# Side-chain swaps in a nanobody against a fungal chromo domain protein

A tryptophan on a β-strand offers a broad aromatic surface at the modelled binding site of the chromo (chromatin organization modifier) domain-containing protein from Hirsutella rhossiliensis. The site also takes in nearby loops and an acidic helix. The binder is a nanobody (VHH) of 125 residues.

Target sequence: MQGEKLWAIEAILDSKRTKQKGFQYHILWRGFDLEQATWEPLQNVVNAHIAIRDFEKHSKNKPRPTKQEVQNARLQAQQDVEESEAME

Starting nanobody: QVQLVESGGGLVQTGGSLRLSCAASGRILSTFPFGWFRQAPGKEREFVSSIRWSDGITFYANSVKGRFTISRDNAKNTVYLQMNSLKAEDTAVYYCAASRLVPAPPGSVEEVDYWGQGTQVTVSS

Backbone model:
Amino acid sequence: MQGEKLWAIEAILDSKRTKQKGFQYHILWRGFDLEQATWEPLQNVVNAHIAIRDFEKHSKNKPRPTKQEVQNARLQAQQDVEESEAME
Amino acid sequence: QVQLVESGGGLVQTGGSLRLSCAASGRILSTFPFGWFRQAPGKEREFVSSIRWSDGITFYANSVKGRFTISRDNAKNTVYLQMNSLKAEDTAVYYCAASRLVPAPPGSVEEVDYWGQGTQVTVSS
């Protein structure tokens, strides 16, 4: 998958689902310490395919997003890009 | 288009403080990360700090954590860098930066879409 924006994700450290915020990944950002890792909504990281695959391979007891959550996240991510381009 | 204008640089003694401002003009997406990079003579431009406009989450280079504080004023479209406990190694031209990379902090120069003109900070002993 070439042509996607370059994401500065070093690794996905964890995942969770909460009633308030839904599905999230705990993200270690490239070049930043573990103390600066953040919990991100799926739409912010839905295109981090390699990091997601690696996390799922090594974290079998952690929640994974549903197909609907992934679809909703991709739609939201596309809206964010379109809004950004419209402000050019 | 976004234009970024820095101010607040100057000469200060070791241990002193300065506050840099970056005024942004144009329409700003709430998802744009804004930040500061710096370039010392003979060195590559390096990340200092950033703030994500949408949620205010901040990031700092290890060399400035605990001494520098980034903040924003949404009404003025302005980002601030409060620099305390300044050291000689902080001497550099400081550049305001903004990126359209919505979720990621701008950790490297290649991720920056808009640069300001730079403001000189000189820390003397």
């Amino acid at each position: 998958m070439q042509g996607e924006k370059l994401w500065a994700i070093e690794a996905i450290l964890d995942s969770k689902r909460t009633k308030q915020k839904g599905f999230q990944y705990h993200i270690l950002w490239r070049g930043f310490d573990l103390e600066q890792a953040t919990w991100e909504p799926l739409q912010n990281v839905v295109n981090a395919h390699i990091a997601i695959r690696d996390f799922e391979k090594h974290s079998k007891n952690k929640p994974r997003p549903t197909k609907q959550e992934v679809q909703n996240a991709r739609l939201q991510a596309q809206q964010d890009v379109e809004e950004s381009e419209a402000m050019e | 288009q976004v234009q970024l204008v820095e101010s607040g640089g100057g000469l200060v003694q070791t241990g002193g403080s300065l506050r840099l401002s970056c005024a942004a003009s144009g329409r700003i997406l709430s998802t744009f990360p804004f930040g500061w990079f710096r370039q010392a003579p003979g060195k590559e431009r390096e990340f200092v700090s950033s703030i994500r406009w949408s949620d205010g989450i901040t990031f700092y280079a290890n060399s400035v954590k605990g001494r520098f504080t980034i903040s924003r004023d949404n009404a003025k479209n302005t980002v601030y860098l409060q620099m305390n406990s300044l050291k000689a190694e902080d001497t550099a031209v400081y550049y305001c930066a903004a990126s359209r990379l919505v979720p990621a902090p701008p950790g490297s120069v290649e991720e920056v879409d808009y640069w300001g003109q730079g403001t000189q900070v000189t820390v003397s002993s």

Numbering runs sequentially along each chain and follows no antibody scheme. The tryptophan, target W29, meets binder F59, A104 and P105. All structures and binding effects described here are computed, not measured. Each round applies swaps to the parent, the best binder so far, and target residues are always labelled as such.

## 1. F59->M/P105->Y

F59 in CDR2 lies against target W29, F32, Q36 and T38, while P105 in CDR3 contacts target W29 and F32. Predicted affinity decreases, and the starting design remains the parent. The binder shifts, with M59 losing target T38 and Y105 losing target F32. A flexible methionine and a bulky tyrosine may fit this aromatic patch less closely than the original rings.

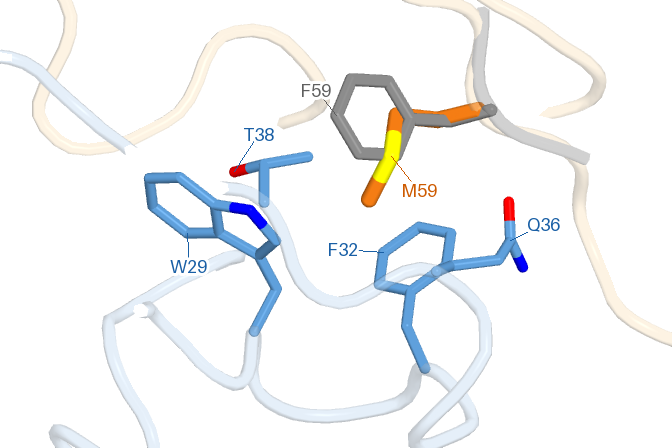
F59->M beside target W29, F32, Q36 and T38, with the old side chain in gray, the new one in orange and target residues in blue. Throughout, dashed lines are the polar contacts of just the one model drawn; the text follows the consensus of the predictions, so the two can differ.

## 2. L29->F/F59->G/P103->Y/Y114->I

L29 in CDR1 touches target E83, S84 and M87, and F59 covers the aromatic patch. In CDR3, P103 meets target W7 and N44, while Y114 has no consistent partner. The combination is predicted to be severely damaging. The binder can no longer be placed reliably, so its contacts are unknown. Removing the F59 ring is one plausible cause.

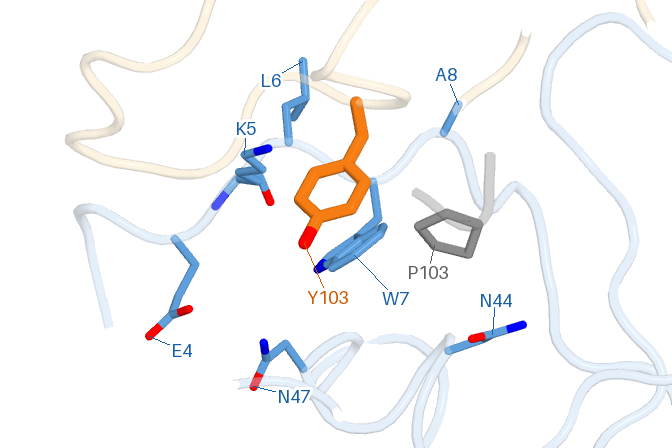
P103->Y, overlaid on the parent's pose, near target W7, A8 and N44.

## 3. R52->L/R100->Y/L101->F/P105->S

R52 in CDR2 forms a salt bridge with target E40, as R100 in CDR3 does with target E88. L101 makes no lasting contact, and P105 rests against target W29 and F32. Predicted binding is greatly reduced. No dependable complex emerges, possibly because the binder gives up both arginines that pair with this acidic surface.

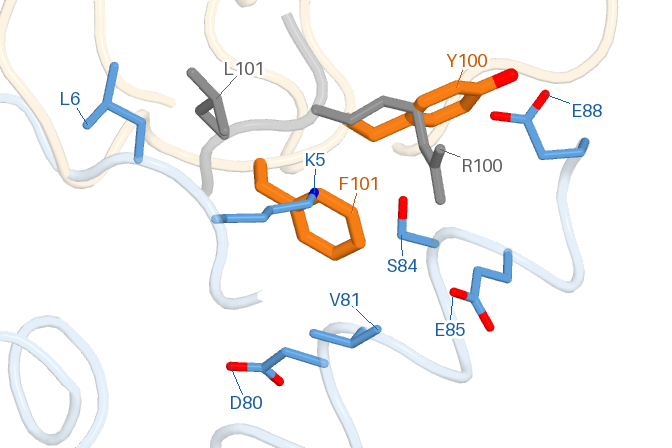
R100->Y/L101->F, superimposed on the parent's pose, with target D80, V81, S84 and E88.

## 4. R100->K/L101->N/P103->K/A104->S

All four swaps fall in CDR3. R100 contacts target S84 and E88, L101 lacks a regular partner, P103 touches target W7 and N44, and A104 sits against target W29. Predicted affinity increases, and the variant becomes the parent.

K100 keeps the salt bridge to target E88, N101 reaches target V81, and S104 stays against target W29. K103 leaves target W7 but gains a hydrogen bond to target N44 and a salt bridge to target D80. A long, positive side chain suits the acidic helix and probably contributes, although its effect is not isolated.

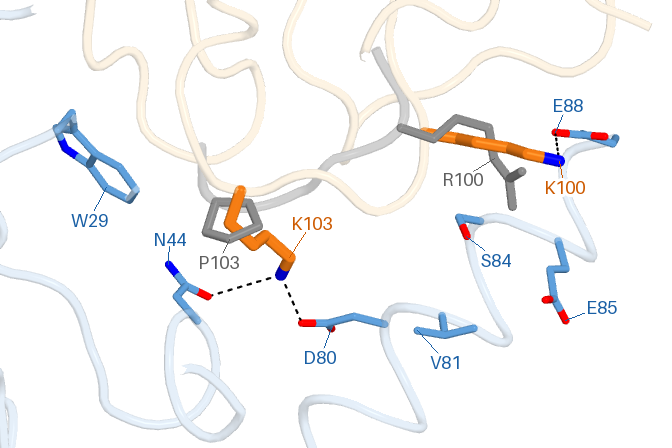
P103->K/R100->K with target N44, D80, S84 and E88.

## 5. R27->N/L29->V/P106->G

In the new parent, CDR1 residues R27 and L29 both touch target M87, while P106 in CDR3 has no stable contact. The swaps are predicted to be advantageous and are carried forward. N27 and V29 still meet target M87, and G106 gains no partner, so the contacts do not explain the gain.

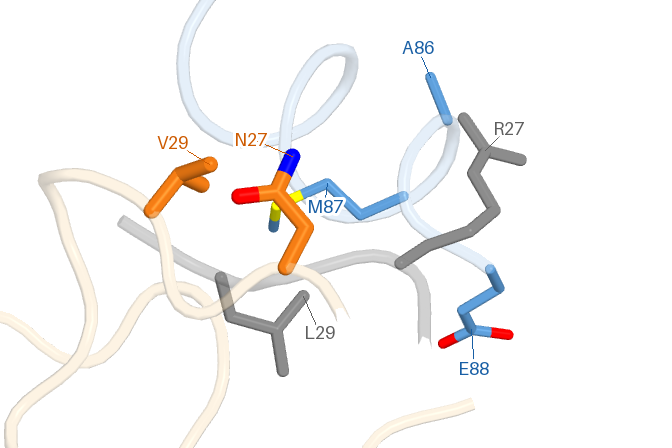
L29->V/R27->N beside target A86, M87 and E88.

## 6. N27->L/K103->N/S104->Q/S108->I

N27 contacts target M87, K103 engages target N44 and D80, and S104 adjoins target W29. S108 in CDR3 has no regular partner. Predicted affinity decreases sharply.

The binder moves, L27 and Q104 disengage, and N103 only grazes target N44, D80 and V81. Binder V29, N101 and P105 lose target M87, V81 and F32, respectively. New contacts from V102 to target S84 and from E110 to target K5 evidently do not compensate. The missing salt bridge and a longer residue at 104 may both unsettle CDR3.

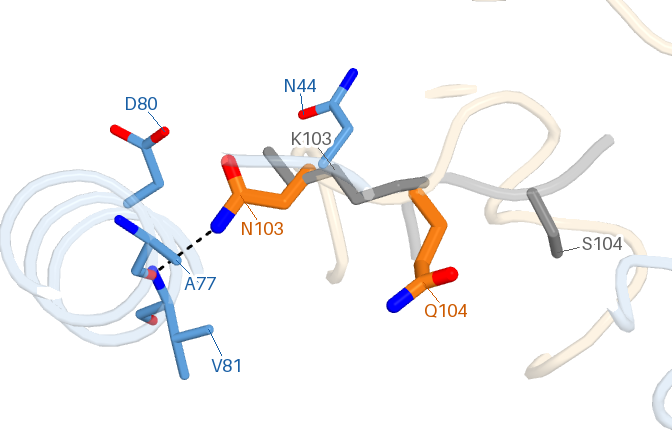
K103->N/S104->Q near target N44, D80 and V81, with the parent overlaid on the new pose.

## 7. F59->Y/S108->G/E110->D

F59 lies against target W29, F32 and T38, whereas CDR3 residues S108 and E110 make no persistent contact. Predicted binding is reduced. Y59 retains only target T38, suggesting that the added hydroxyl is hard to accommodate beside the target's aromatic rings.

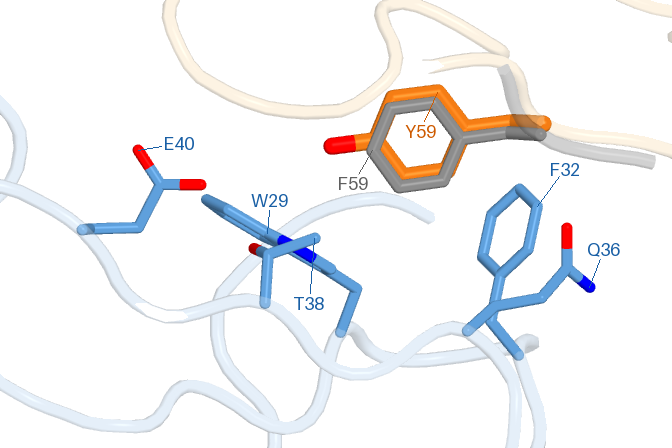
F59->Y among target W29, F32, Q36, T38 and E40.

## 8. T58->M/F59->Y/Y114->N

The same swap at the aromatic patch now accompanies changes to T58 in CDR2, which brushes target Q36, and Y114, which brushes target E88. This set is predicted to be damaging. M58 remains marginal, N114 has no steady partner, and Y59 touches target F32 and T38. Both tyrosine variants lose the contact from position 59 to target W29, which may be their shared weakness.

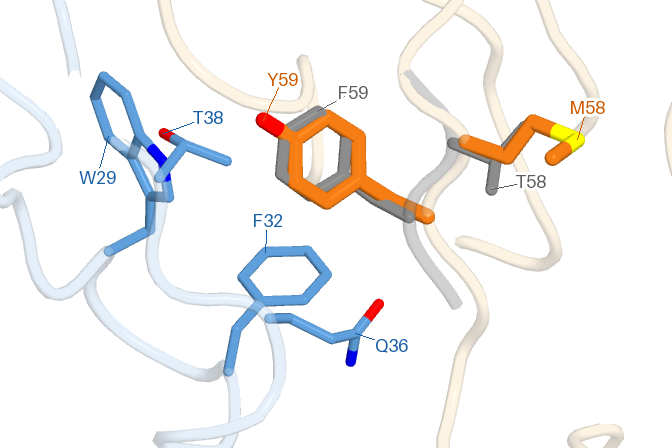
F59->Y/T58->M with target W29, F32, Q36 and T38.

## 9. N101->D/S104->F

N101 rests against target V81 and S84, and S104 against target W29. Predicted affinity decreases substantially. Both positions change partners: D101 forms a salt bridge with target K5, and F104 contacts target K5, L6 and A8. The acidic helix may repel aspartate, and phenylalanine may be too large for serine's place. A new salt bridge does not by itself make a better interface.

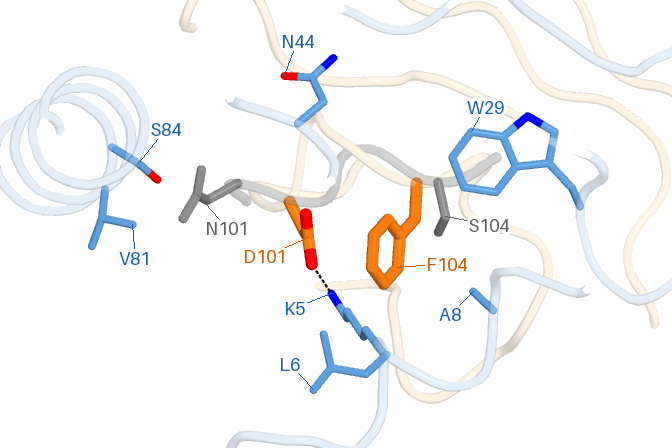
S104->F/N101->D with target K5, L6, A8, W29, V81 and S84.

## 10. N27->I/R52->Y/S104->W/E111->I

N27 touches target M87, R52 pairs with target E40, and S104 meets target W29. E111 in CDR3 skims target L6 and A8. The swaps are predicted to be highly damaging, and the binding arrangement becomes uncertain. Tyrosine cannot replace arginine's charge, and tryptophan may crowd position 104, so either could contribute.

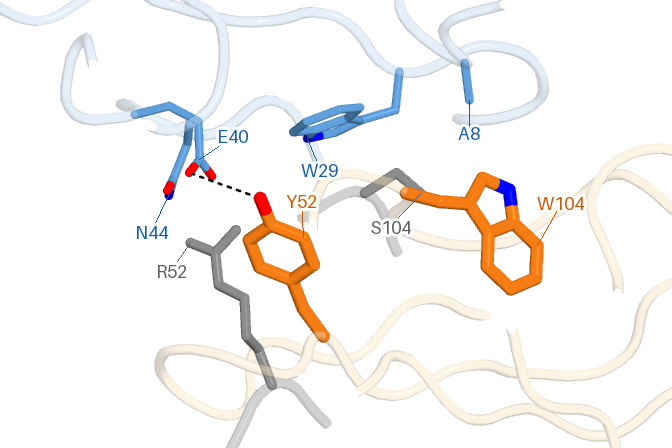
R52->Y/S104->W near target A8, W29, E40 and N44.

## 11. N27->L/S104->I

This round alters N27, next to target M87, and S104, next to target W29. Predicted binding is reduced. I104 keeps its tryptophan contact, but L27 disengages and binder N101 loses target V81. The branched isoleucine may displace nearby parts of CDR3, offsetting any benefit of its hydrophobic surface.

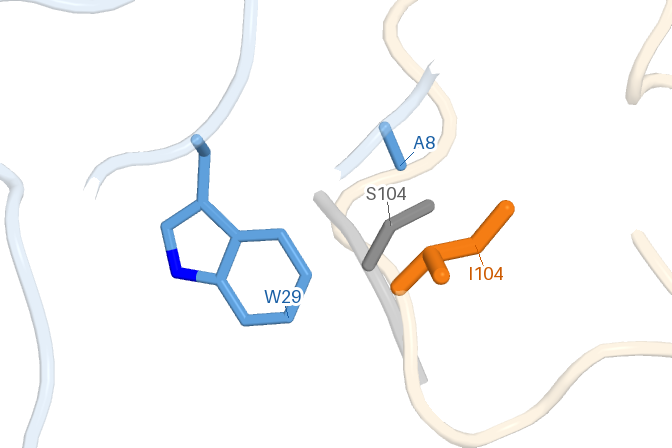
S104->I beside target A8 and W29.

## 12. F59->T/S108->L

F59 spans target W29, F32 and T38, while S108 has no consistent contact. Predicted affinity decreases steeply, and the model settles on no reliable orientation. Threonine is probably too short and polar to cover the aromatic patch, though an effect of L108 cannot be excluded.

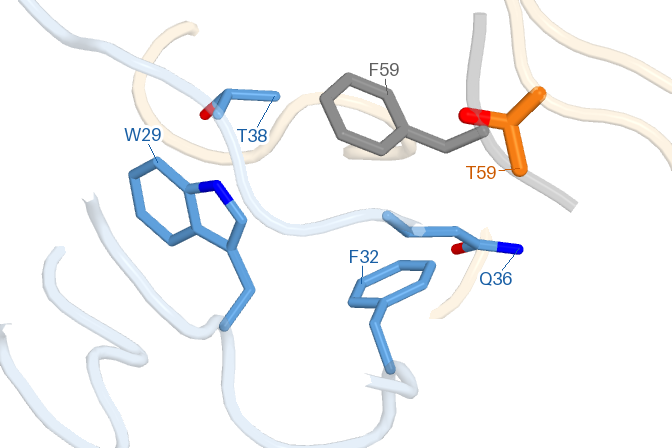
F59->T facing target W29, F32, Q36 and T38.

## 13. N27->V/F59->L

N27 adjoins target M87, and F59 contacts target W29, F32 and T38. The pair of swaps is predicted to be damaging. V27 keeps target M87, but L59 meets target F32 and Q36 without reaching target W29 or T38. Binder P105 also loses target F32. Leucine preserves hydrophobicity but apparently cannot reproduce the fit of a flat ring.

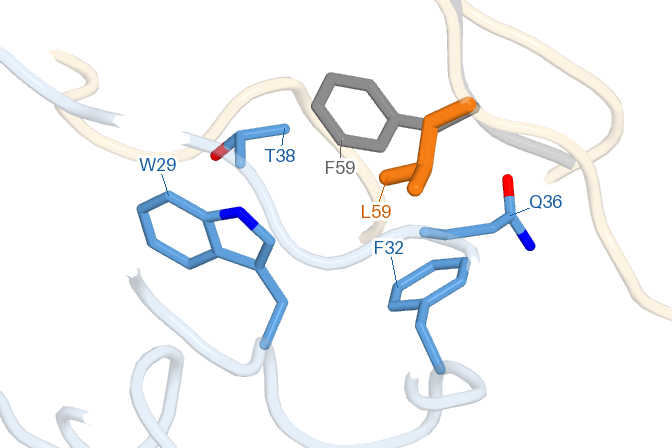
F59->L alongside target W29, F32, Q36 and T38.

## 14. F59->I/P105->S

F59 and P105 both lie against target W29 and F32, and F59 also reaches target T38. Predicted binding is strongly reduced. The complex is too uncertain for contacts to be assigned, but replacing both rings probably strips much of the nonpolar cover from this patch.

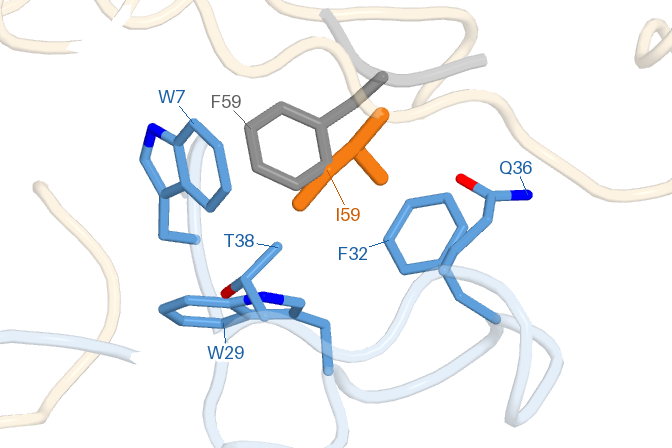
F59->I with target W7, W29, F32, Q36 and T38.

## 15. F59->N/S108->T

The swaps replace F59, which covers target W29, F32 and T38, and S108, which lacks a stable partner. Predicted affinity decreases by a wide margin, with no trustworthy placement of the binder. Because the change at 108 is conservative, the small polar amide at 59 is the likelier cause.

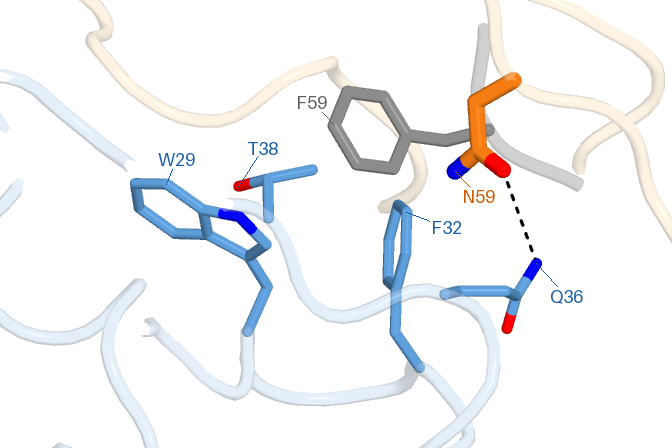
F59->N near target W29, F32, Q36 and T38.

## 16. V29->L/P33->L

Both positions are in CDR1, where V29 touches target M87 and P33 makes no sustained contact. Predicted binding is improved, and this variant replaces the parent from round 5.

The restored L29 reaches target E83 as well as M87, while L33 gains no partner. Binder N101 moves from target V81 to D80, and K100 no longer rests against target E88. Leucine's reach may help, or removing proline may let the loop adjust. Since the opposite swap at 29 was part of the gain in round 5, L29 alone cannot be credited.

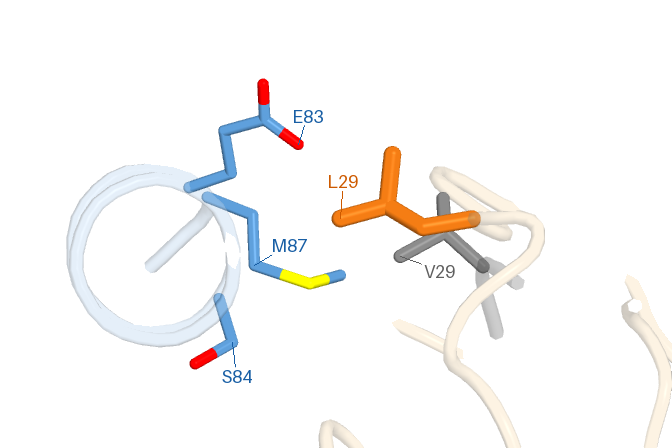
V29->L beside target E83, S84 and M87.

## 17. R52->L/N101->K/S104->D/Y114->E

R52 pairs with target E40, N101 contacts target D80, and S104 meets target W29. Y114 lightly brushes target M87 and E88. The combination is predicted to be severely damaging and yields no well-defined complex. Plausible causes include losing the R52 salt bridge and adding negative charge opposite an acidic site.

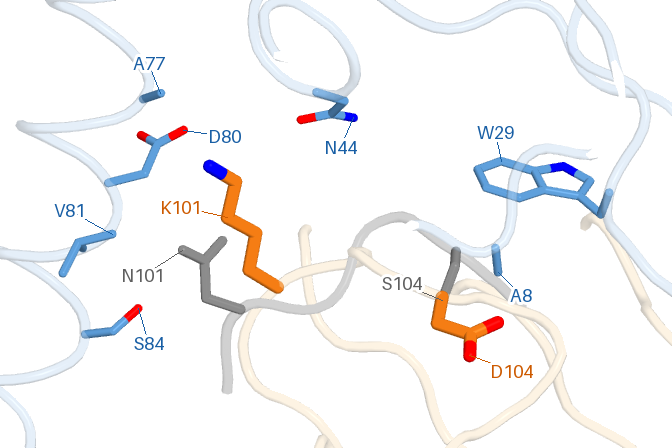
N101->K/S104->D with target W29, N44, D80, V81 and S84.

## The final design

The best design overall comes from round 16, and its predicted binding is greatly improved over the start. It inherits the swaps of rounds 4, 5 and 16, for a net change of R27->N/P33->L/R100->K/L101->N/P103->K/A104->S/P106->G.

Final nanobody: QVQLVESGGGLVQTGGSLRLSCAASGNILSTFLFGWFRQAPGKEREFVSSIRWSDGITFYANSVKGRFTISRDNAKNTVYLQMNSLKAEDTAVYYCAASKNVKSPGGSVEEVDYWGQGTQVTVSS

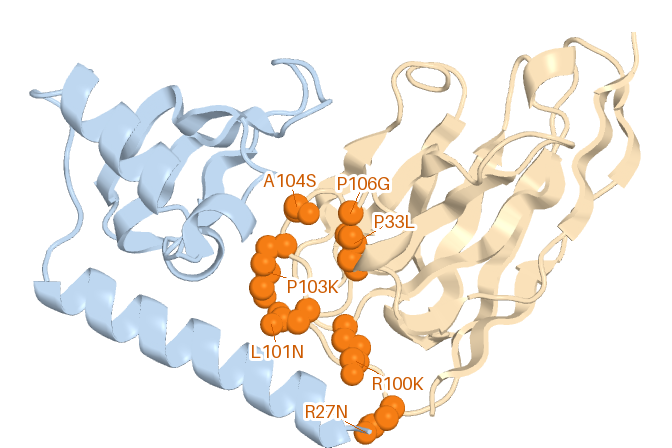
The final complex, with the target in pale blue, the binder in pale orange and side chains that differ from the start as orange spheres.

## What the target wants from a binder

The final interface is modelled with confidence, but every round combines swaps, so preferences at single positions remain inferences.

At the aromatic patch, the predictions favor phenylalanine at binder position 59, against target W29 and T38. They also favor a small residue such as serine at 104, beside target W29, and proline at 105, against target W29 and F32. Binder F47 and I57 extend this surface to target F32 and T38, respectively, and Y60 adds a backbone hydrogen bond to target Q36.

Opposite the acidic residues, they favor positive side chains: R52 pairs with target E40, K103 with target D80, and framework K65 with target D33 and E35. Along the helix, binder T31 and N101 offer neutral polar groups to target D80. An aliphatic residue at 29 joins the binder's own F32 and K100 around target M87, and K100 also hydrogen-bonds to the backbone of target S84.

The predictions disfavor designs that replace F59, even with tyrosine, or that remove P105 or the charge at 52 or 103. They also argue against enlarging residue 104 or placing acidic side chains at 101 or 104.